Nanobody side chains at the surface of pre-mRNA-splicing factor 38

A protein surface that mixes charged groups, exposed backbone and nonpolar side chains poses a chemical problem: a binder has to displace water from the greasy parts without leaving the polar parts buried and unpartnered. The site considered here, formed by helices and loops of pre-mRNA-splicing factor 38 from green plants, was such a surface, and the binder was a nanobody. All structures and binding outcomes described here came from computation, not experiment.

Target sequence: MEIYGSNTTYNLENVLRQNILGSDYYRQTCTSLNNWSDIVDEIYENVDHVEPWMSGNARGASSAFCLLHRLFTLKLNPKQIKDMLDHRDSPYIRAVGFLYLRYVADPKTLWSWCALYVKDQEMFAPSGPEQKEVTMGDYVRDLLLSQVGCS

Starting nanobody: QVQLQESGGGLVQAGGSLRLSCTTSGFTFGTYVISWFRQAPGEEREFVGEIKTFYSGTRYADSVKGRFTISRDNAKNTFYLQMNSLKTEDTAVYYCARHDGLFFGGGIPELYDPWGQGTQVTVSS

Co-folded model of the target and the binder:
Amino acid sequence: MEIYGSNTTYNLENVLRQNILGSDYYRQTCTSLNNWSDIVDEIYENVDHVEPWMSGNARGASSAFCLLHRLFTLKLNPKQIKDMLDHRDSPYIRAVGFLYLRYVADPKTLWSWCALYVKDQEMFAPSGPEQKEVTMGDYVRDLLLSQVGCS
Amino acid sequence: QVQLQESGGGLVQAGGSLRLSCTTSGFTFGTYVISWFRQAPGEEREFVGEIKTFYSGTRYADSVKGRFTISRDNAKNTFYLQMNSLKTEDTAVYYCARHDGLFFGGGIPELYDPWGQGTQVTVSS
């Protein structure tokens, strides 16, 4: 799938992108993950929130956004994206798939990707285990509204 | 333009409580985050905590977790920092700041605009 907008920044905010590229996790772990399947496995094993920044007192880009950046560099095909959105074992894999679309999908097609999911009832905590759970459908709806209403 | 104004600072004894207010003016539709920072003399600005307007998620620095609570009153366009069990280490100028977006700002000061003018909190022993 073609990257809409910038294919060098992936439409990430500059401060966040610099912190991703400068992090030890990105440089050591993410760059060693050479394909979509390995990245999805890393999300499954190690991602428990999908905020851009680490939780608590820690400073730095989150593992989720480091792995998301790695996925941008692979330029996923539609089947790989669809398999993440429909993942049965982790809502965080699904959430990373929706974030991929939110950042690099053509706005004209973003709704057609996401519309089937706006009533999805799977519960998860996008901000981590200490934070409020939401449905996947509400998460997807808010990603779409932030793209359309804030851009 | 969005503007932020802190109030409620003052002198309080250790173990006491204080509530700060951050009043927003101007148009504030959409998703955003209100964060509290503090700065003691000669130190860098330190993240305290933040609240998202989307589903009211909150997070706190470890040094204040369990003692401080951030809340929102949408009817008054006001955000609160309730500070309990205050310690002399909590003495600082407290700022509120805004980050536009769905996500927490991560305590990265460059992501926040605008900032309030600050309010002094002094905790005496």
């Amino acid at each position: 799938m073609e990257i809409y907008g910038s294919n060098t920044t992936y439409n990430l905010e500059n401060v966040l992108r610099q912190n991703i590229l400068g992090s030890d996790y990105y440089r050591q772990t993410c760059t060693s993950l050479n394909n979509w399947s390995d990245i999805v496995d890393e999300i499954y094993e190690n991602v428990d929130h999908v905020e851009p920044w680490m939780s608590g007192n820690a400073r730095g880009a989150s593992s989720a956004f480091c792995l998301l950046h790695r996925l941008f560099t692979l330029k996923l095909n539609p089947k790989q994206i669809k398999d993440m959105l429909d993942h049965r074992d982790s809502p965080y894999i699904r959430a990373v798939g929706f974030l991929y679309l939110r950042y690099v999908a053509d706005p004209k097609t973003l709704w057609s990707w996401c519309a089937l999911y706006v009533k999805d009832q799977e519960m998860f905590a996008p901000s981590g285990p200490e934070q409020k759970e939401v449905t996947m459908g509400d998460y997807v709806r808010d990603l779409l509204l932030s793209q359309v209403g804030c851009s | 333009q969005v503007q932020l104004q802190e109030s409620g600072g003052g002198l309080v004894q250790a173990g006491g409580s204080l509530r700060l207010s951050c009043t927003t003016s101007g148009f504030t539709f959409g998703t955003y985050v209100i964060s509290w920072f503090r700065q003691a003399p000669g130190e860098e600005r330190e993240f305290v905590g933040e609240i998202k307007t989307f589903y009211s998620g909150t997070r706190y620095a470890d040094s204040v977790k369990g003692r401080f609570t951030i809340s929102r009153d949408n009817a008054k366009n006001t955000f609160y920092l309730q500070m309990n069990s205050l310690k002399t280490e909590d003495t600082a100028v407290y700022y509120c700041a805004r980050h536009d977006g769905l996500f927490f700002g991560g305590g990265i000061p460059e992501l926040y605009d605008p900032w309030g003018q600050g309010t002094q909190v002094t905790v005496s022993s």

Residues were numbered sequentially along each chain, not by an antibody scheme. Each trial was built on, and compared with, the best design up to that point, called the template.

Trial 1 combined S56G/G57S/I108N, and the modelled interaction became much weaker. In the binder's CDR2, Ser56 had made no steady contact and Gly57 had only grazed target Gln131, while Ile108 in CDR3 had rested against target Trp53. The variant could not be placed reliably on the target. A polar amide is a poor substitute for a hydrocarbon beside an indole ring, but moving a glycine could also have reshaped CDR2, so no single replacement could be blamed.

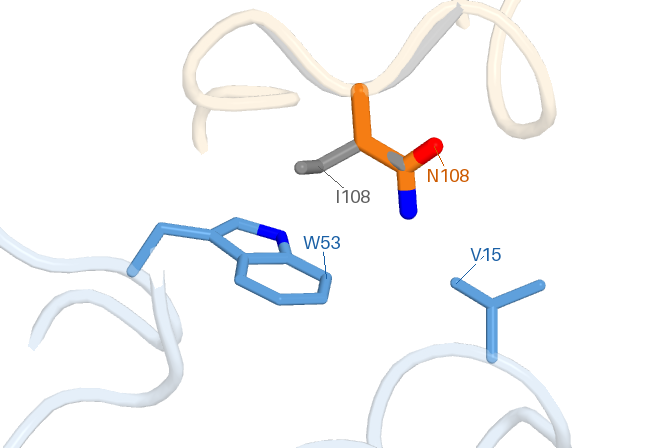
I108N near target Val15 and Trp53, with the variant laid onto the earlier design's pose, the old side chain gray, the new one orange and target residues blue. These views use one predicted model apiece and draw its polar contacts as dashes; some don't hold up in repeat predictions, and the text doesn't count them.

In trial 2, L111V made the modelled interaction much stronger. Leu111 in CDR3 had touched both Val15 and Trp53 of the target, whereas the shorter valine kept only Trp53. The contacts alone did not explain the gain, though a compact, beta-branched side chain may have let the loop sit more comfortably against the indole. This variant became the template.

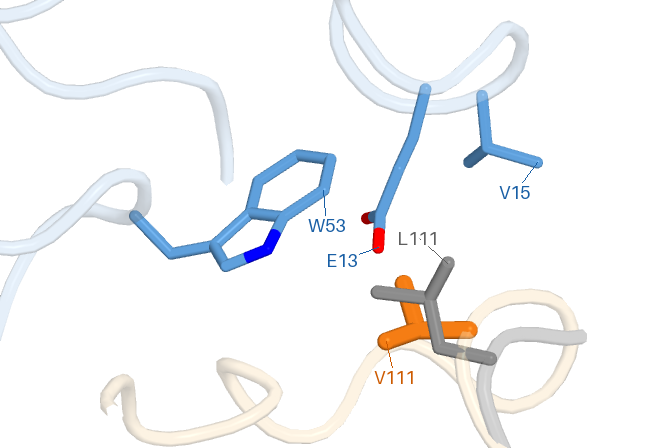
L111V with target Glu13, Val15 and Trp53.

G107K, in trial 3, greatly weakened the modelled interaction. Gly107 in CDR3 had lain just within reach of target Arg59. The lysine lay against target Asn57 and hydrogen-bonded to the backbone of target Gly56, while the binder's own Arg59 lost its bond to that backbone and came against target Ser55. The new bond thus came at the expense of an old one, and an added positive charge near these arginines was probably unwelcome.

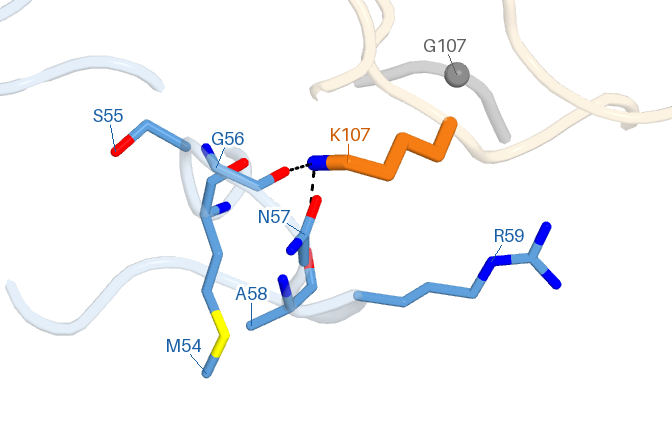
G107K beside the target loop from Met54 to Arg59.

Trial 4 introduced T58A/H99Y/F104K and gave a much weaker modelled interaction. Binder Thr58 had made a backbone hydrogen bond to target Gln131, and binder His99 had brushed target Glu13. Phe104 in CDR3 had covered target Glu51 and Gln131, with a backbone hydrogen bond to Glu51. Although lysine might seem a natural partner for that glutamate, no dependable binding arrangement emerged. Loss of the ring was a plausible cause, but it could not be separated from the other replacements.

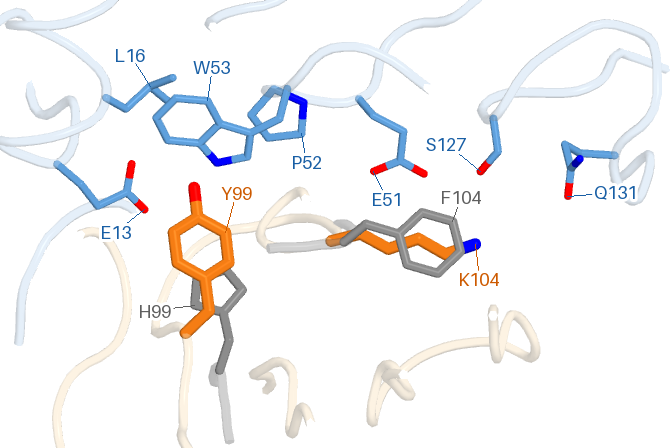
F104K and H99Y with target residues including Glu13, Glu51, Trp53 and Gln131.

With L102M/F103V/V111Y in trial 5, the modelled interaction was again far weaker. All three positions lay in CDR3. Leu102 had contacted target Asp142 and Leu143, Phe103 had nestled among target Glu51, Pro52, Phe65, Leu99 and Val148, and Val111 had leaned on target Trp53. The variant's position on the target was uncertain. Valine may have underfilled the space left by Phe103, or tyrosine crowded Trp53, but the trial isolated neither effect.

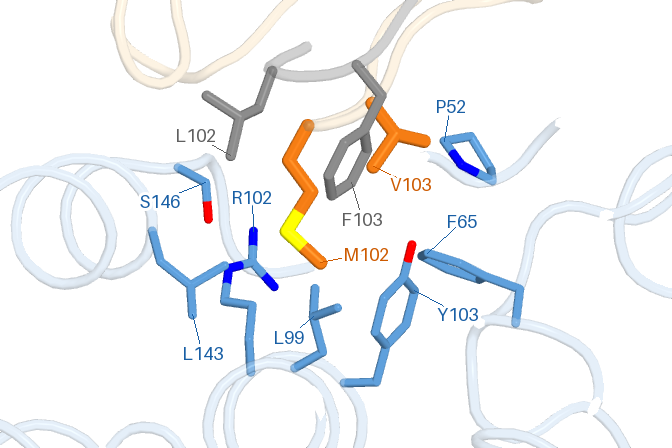
F103V and L102M with target residues including Pro52, Phe65, Leu99 and Leu143.

Trial 6 made the single replacement F104L, which left the modelled interaction much weaker. The packing of binder Phe104 against target Glu51 and Gln131 gave way to a complex too uncertain to interpret. Because leucine is also nonpolar, hydrophobicity alone seemed insufficient here. A flat ring may cover the methylene groups of these polar side chains better than a branched chain can.

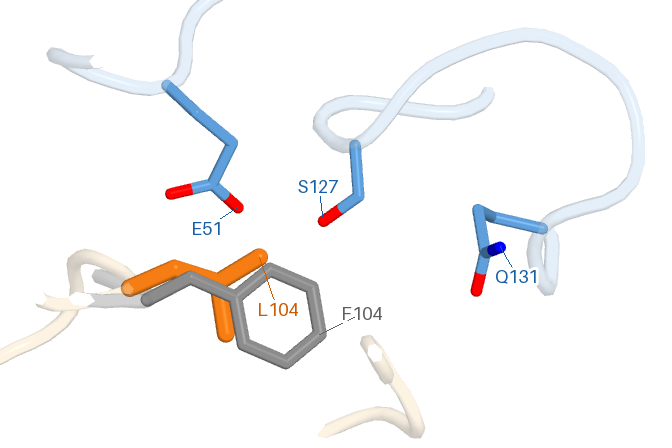
F104L with target Glu51, Ser127 and Gln131.

The replacement in trial 7 was K52S, and the modelled interaction weakened sharply. Lys52 in CDR2 had formed a salt bridge with target Glu51 and a hydrogen bond to target Ser127, tying together separate loops of the target. Serine has neither the charge nor the reach for that role, and the variant found no convincing position. The lysine probably compensated Glu51 where the binder shielded it from water.

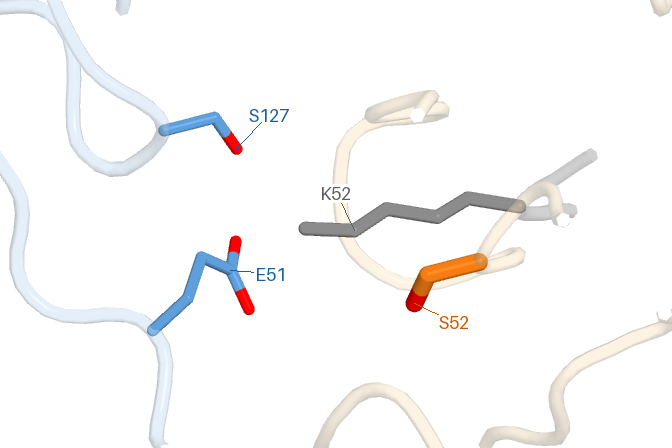
K52S with target Glu51 and Ser127.

F104I, in trial 8, also produced a much weaker modelled interaction. Where binder Phe104 had lain across target Glu51 and Gln131, isoleucine yielded no trustworthy geometry. Its branching differs from leucine's, yet the two fared alike, which suggested that this position depended on the size or flatness of the aromatic ring.

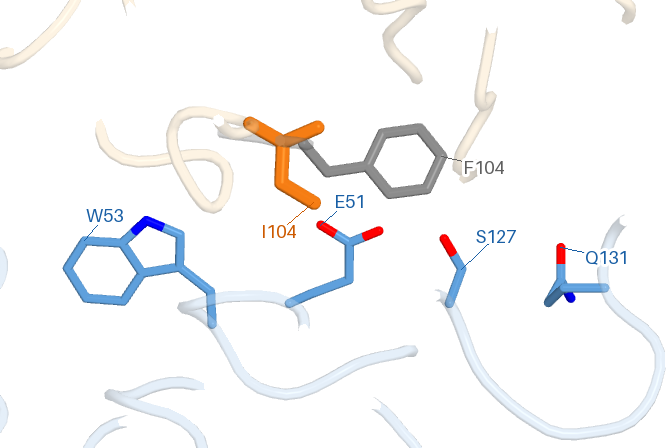
F104I with target Glu51, Trp53, Ser127 and Gln131.

Trial 9 brought in G30H/T31A/L102I, and the modelled interaction grew stronger. In CDR1, His30 lightly touched target Cys150 where glycine had had no steady partner, and Ala31 gave up threonine's marginal contact with target Ser146. In CDR3, Ile102 kept leucine's contacts with target Asp142 and Leu143 and added Ser146, while Ile108 gained packing against target Arg59. A closer fit along the target helix was one possible reason, but this trial alone could not assign the credit. All three replacements entered the template.

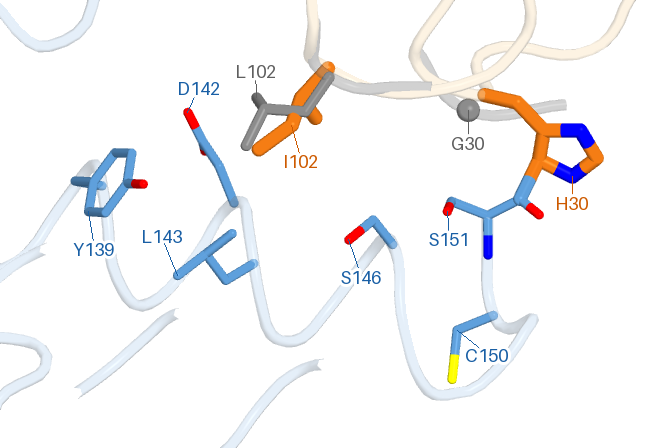
L102I and G30H with target residues including Asp142, Leu143, Ser146 and Cys150.

In trial 10, I108W weakened the modelled interaction by a wide margin. Binder Ile108 had lain against target Trp53 and Arg59. Tryptophan retained both and reached target Val15 and Asn19 as well, but binder Val111 lost its hold on Trp53. The bulky ring apparently displaced its neighbor, showing how a residue can touch more of the target while the interface as a whole suffers.

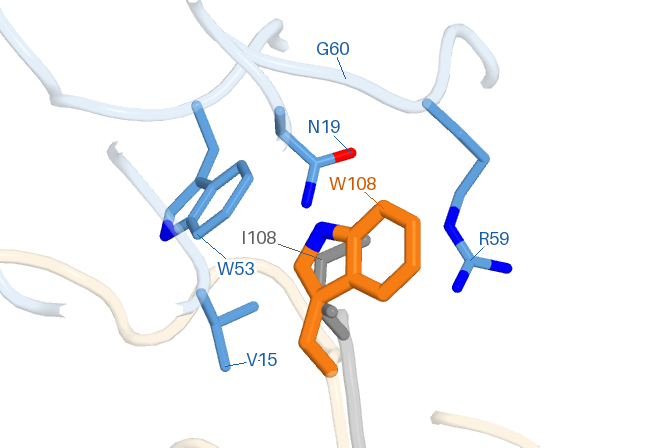
I108W with target Val15, Asn19, Trp53, Arg59 and Gly60.

F54I followed in trial 11 and strengthened the modelled interaction. Phe54 in CDR2 had pressed against target Asp142, which isoleucine scarcely reached. Elsewhere, binder His30 settled onto target Leu145, and binder Ile108 lost its contact with target Arg59. A phenyl ring offers a carboxylate little in return for excluding water, so withdrawing it may have relieved Asp142 and made room for CDR1. Ile54 was carried forward in the template.

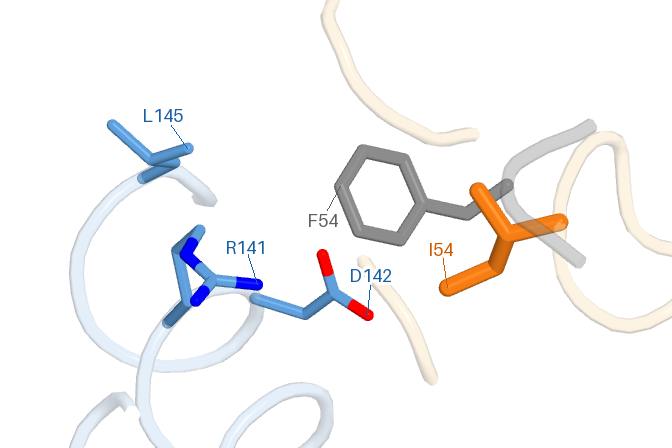
F54I with target Arg141, Asp142 and Leu145.

Trial 12, G105Q, gave a weaker modelled interaction. Gly105 in CDR3 had made a backbone hydrogen bond to target Trp53, whereas glutamine only skimmed Trp53 and target Glu13. The disturbance spread: binder Asp62 lost its backbone bond to target Asn57, binder Phe104 left target Gln131, and binder Arg59 moved its hydrogen bond from the backbone of target Gly56 to that of Met54. Glycine probably allowed a close backbone approach that the larger residue obstructed.

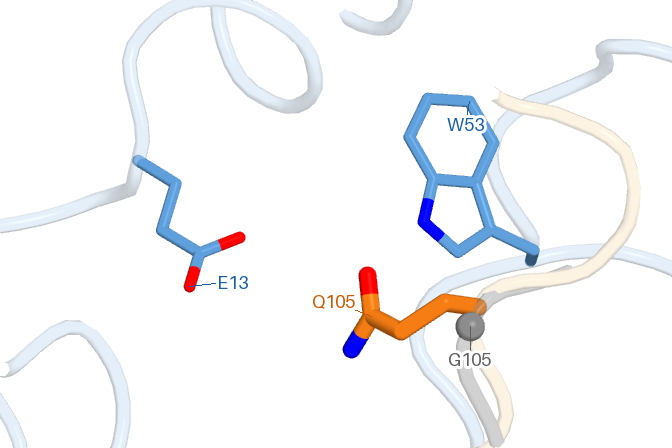
G105Q with target Glu13 and Trp53.

When trial 13 introduced G107E, the modelled interaction became weaker. In this template, binder Gly107 made a backbone hydrogen bond to target Arg59, and glutamate exchanged it for packing and a salt bridge with the same residue. Meanwhile the binder's Arg59 shifted from the backbone of target Gly56 to those of Trp53 and Met54, and binder His30 left target Leu145. Since side chains of either charge had now done harm and broken the same bond to Gly56, glycine's small size or flexibility seemed to matter more than charge pairing.

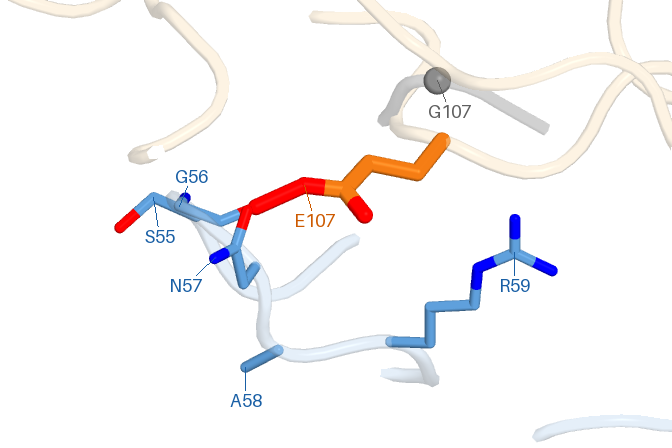
G107E beside the target loop from Ser55 to Arg59.

In trial 14, F103K made the modelled interaction far weaker. Binder Phe103 had occupied a nonpolar pocket formed by target Pro52, Phe65 and Leu99, and with lysine no reliable complex was predicted. Burying an ammonium group among hydrocarbons carries a high desolvation cost. That cost, along with the loss of a pocket-filling ring, was the likely explanation, and the earlier variant containing Val103 had lacked the ring too.

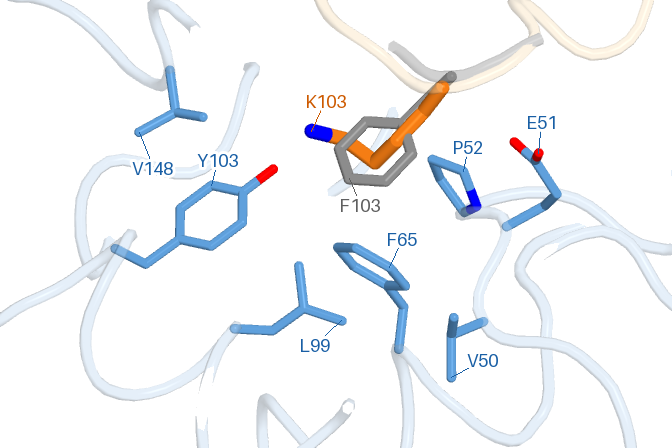
F103K with target residues including Pro52, Phe65, Leu99 and Val148.

Trial 15 restored the starting residue with I102L, and the modelled interaction weakened. Both isomers contacted target Asp142 and Leu143. Leucine also reached target Ser146, and binder Ile108 regained target Arg59, so the contacts did not account for the result. The trial did, however, isolate one of the replacements from trial 9, showing that isoleucine was preferred in this template, perhaps because beta-branching restrained the loop.

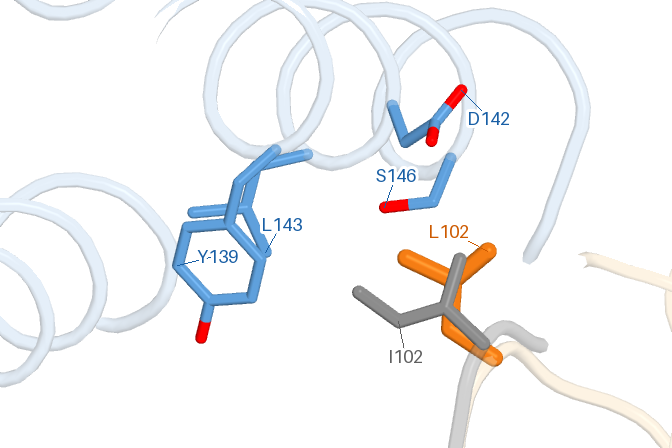
I102L with target Tyr139, Asp142, Leu143 and Ser146.

F29S/Y55G/G57S, in trial 16, left the modelled interaction essentially unchanged. Binder Tyr55 had rested on target Val134 and Asp142 and hydrogen-bonded to the latter, while glycine merely grazed target Lys132. Binder Ser29 lost phenylalanine's faint contact with target Gln147, and binder Ser57 brushed target Lys132 as well as Gln131. Binder Ile108 gained target Arg59, and binder His30 lost target Leu145. Either the tyrosine contributed less than its contacts implied, or the other changes offset its loss. The template stayed as it was.

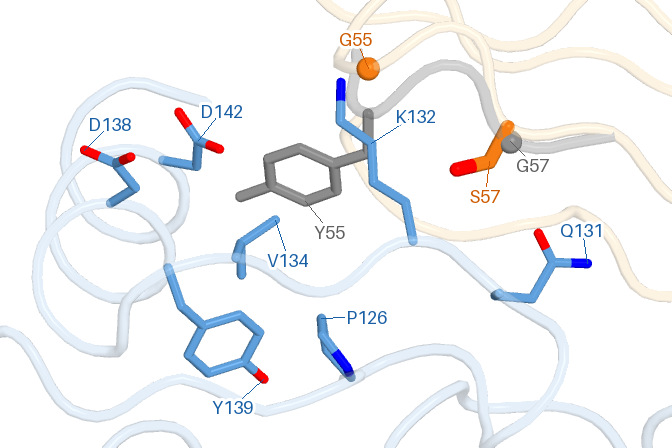
Y55G and G57S with target residues including Gln131, Lys132, Val134 and Asp142.

Trial 17 made the replacement I102R, with a weaker modelled interaction as the result. Arginine kept isoleucine's contact with target Leu143 and extended to Tyr139, Ser146 and Val148, but it lost contact with Asp142 and formed no salt bridge. Binder Tyr55 also stopped packing against Asp142, and binder His30 left target Leu145. As with leucine, wider reach brought no benefit, suggesting that the compact shape of isoleucine suited this helix better.

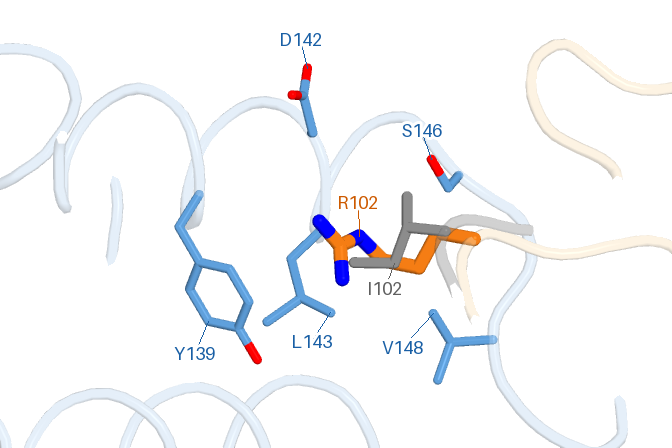
I102R with target Tyr139, Asp142, Leu143, Ser146 and Val148.

With I54E in trial 18, the modelled interaction got weaker. Binder Ile54 had only just touched target Asp142, and glutamate found no steady partner. Binder His30 lost target Leu145, and binder Gly107 lost its backbone bond to target Arg59, although binder Ile108 gained packing there. Repulsion between the new carboxylate and Asp142 was a reasonable explanation. Of the residues tried at this position, the uncharged aliphatic one did best.

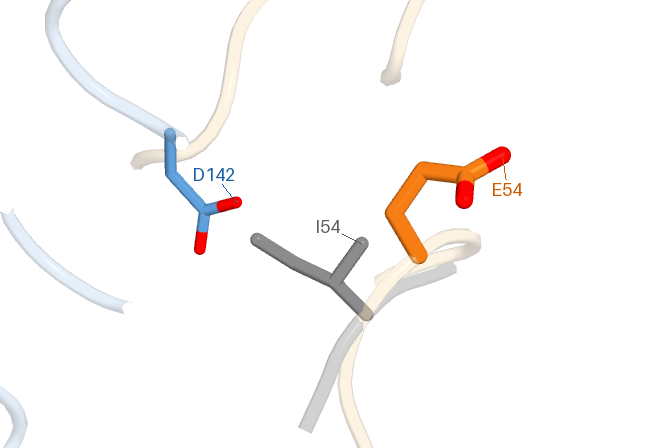
I54E with target Asp142.

The best design overall was the template established in trial 11, carrying G30H/T31A/F54I/L102I/L111V. Its interface was predicted with confidence, and its modelled interaction was much stronger than that of the starting nanobody.

Its sequence: QVQLQESGGGLVQAGGSLRLSCTTSGFTFHAYVISWFRQAPGEEREFVGEIKTIYSGTRYADSVKGRFTISRDNAKNTFYLQMNSLKTEDTAVYYCARHDGIFFGGGIPEVYDPWGQGTQVTVSS

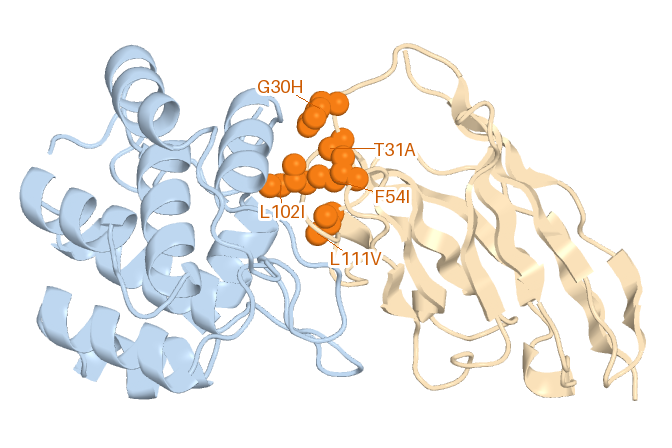
The whole final complex, with the target pale blue, the binder pale orange and the side chains that differ from the start shown as orange spheres.

Taken together, the predictions favored a binder anchored by Phe103 in the pocket of target Pro52, Phe65 and Leu99, by Phe104 across target Glu51 and Gln131, and by Lys52 pairing with target Glu51 and Ser127. Around these they favored compact, beta-branched hydrocarbons: Ile102 against target Asp142 and Leu143, Ile54 at the edge of that helix, and Ile108 and Val111 sharing target Trp53. Glycine was preferred at binder positions 105 and 107, where backbone hydrogen bonds held the target loop. Binder His30 and Tyr55 both hydrogen-bonded to target Asp142 in the best design, though neither was tested alone.

The predictions argued against aliphatic or charged substitutes for the anchoring phenylalanines, loss of the long, positive side chain at binder position 52, extra bulk at 108 or 111, long side chains at 105 and 107, arginine at 102, and an acid facing target Asp142. At this site, they favored side chains that fitted without disturbing their neighbors over those that simply reached more of the target.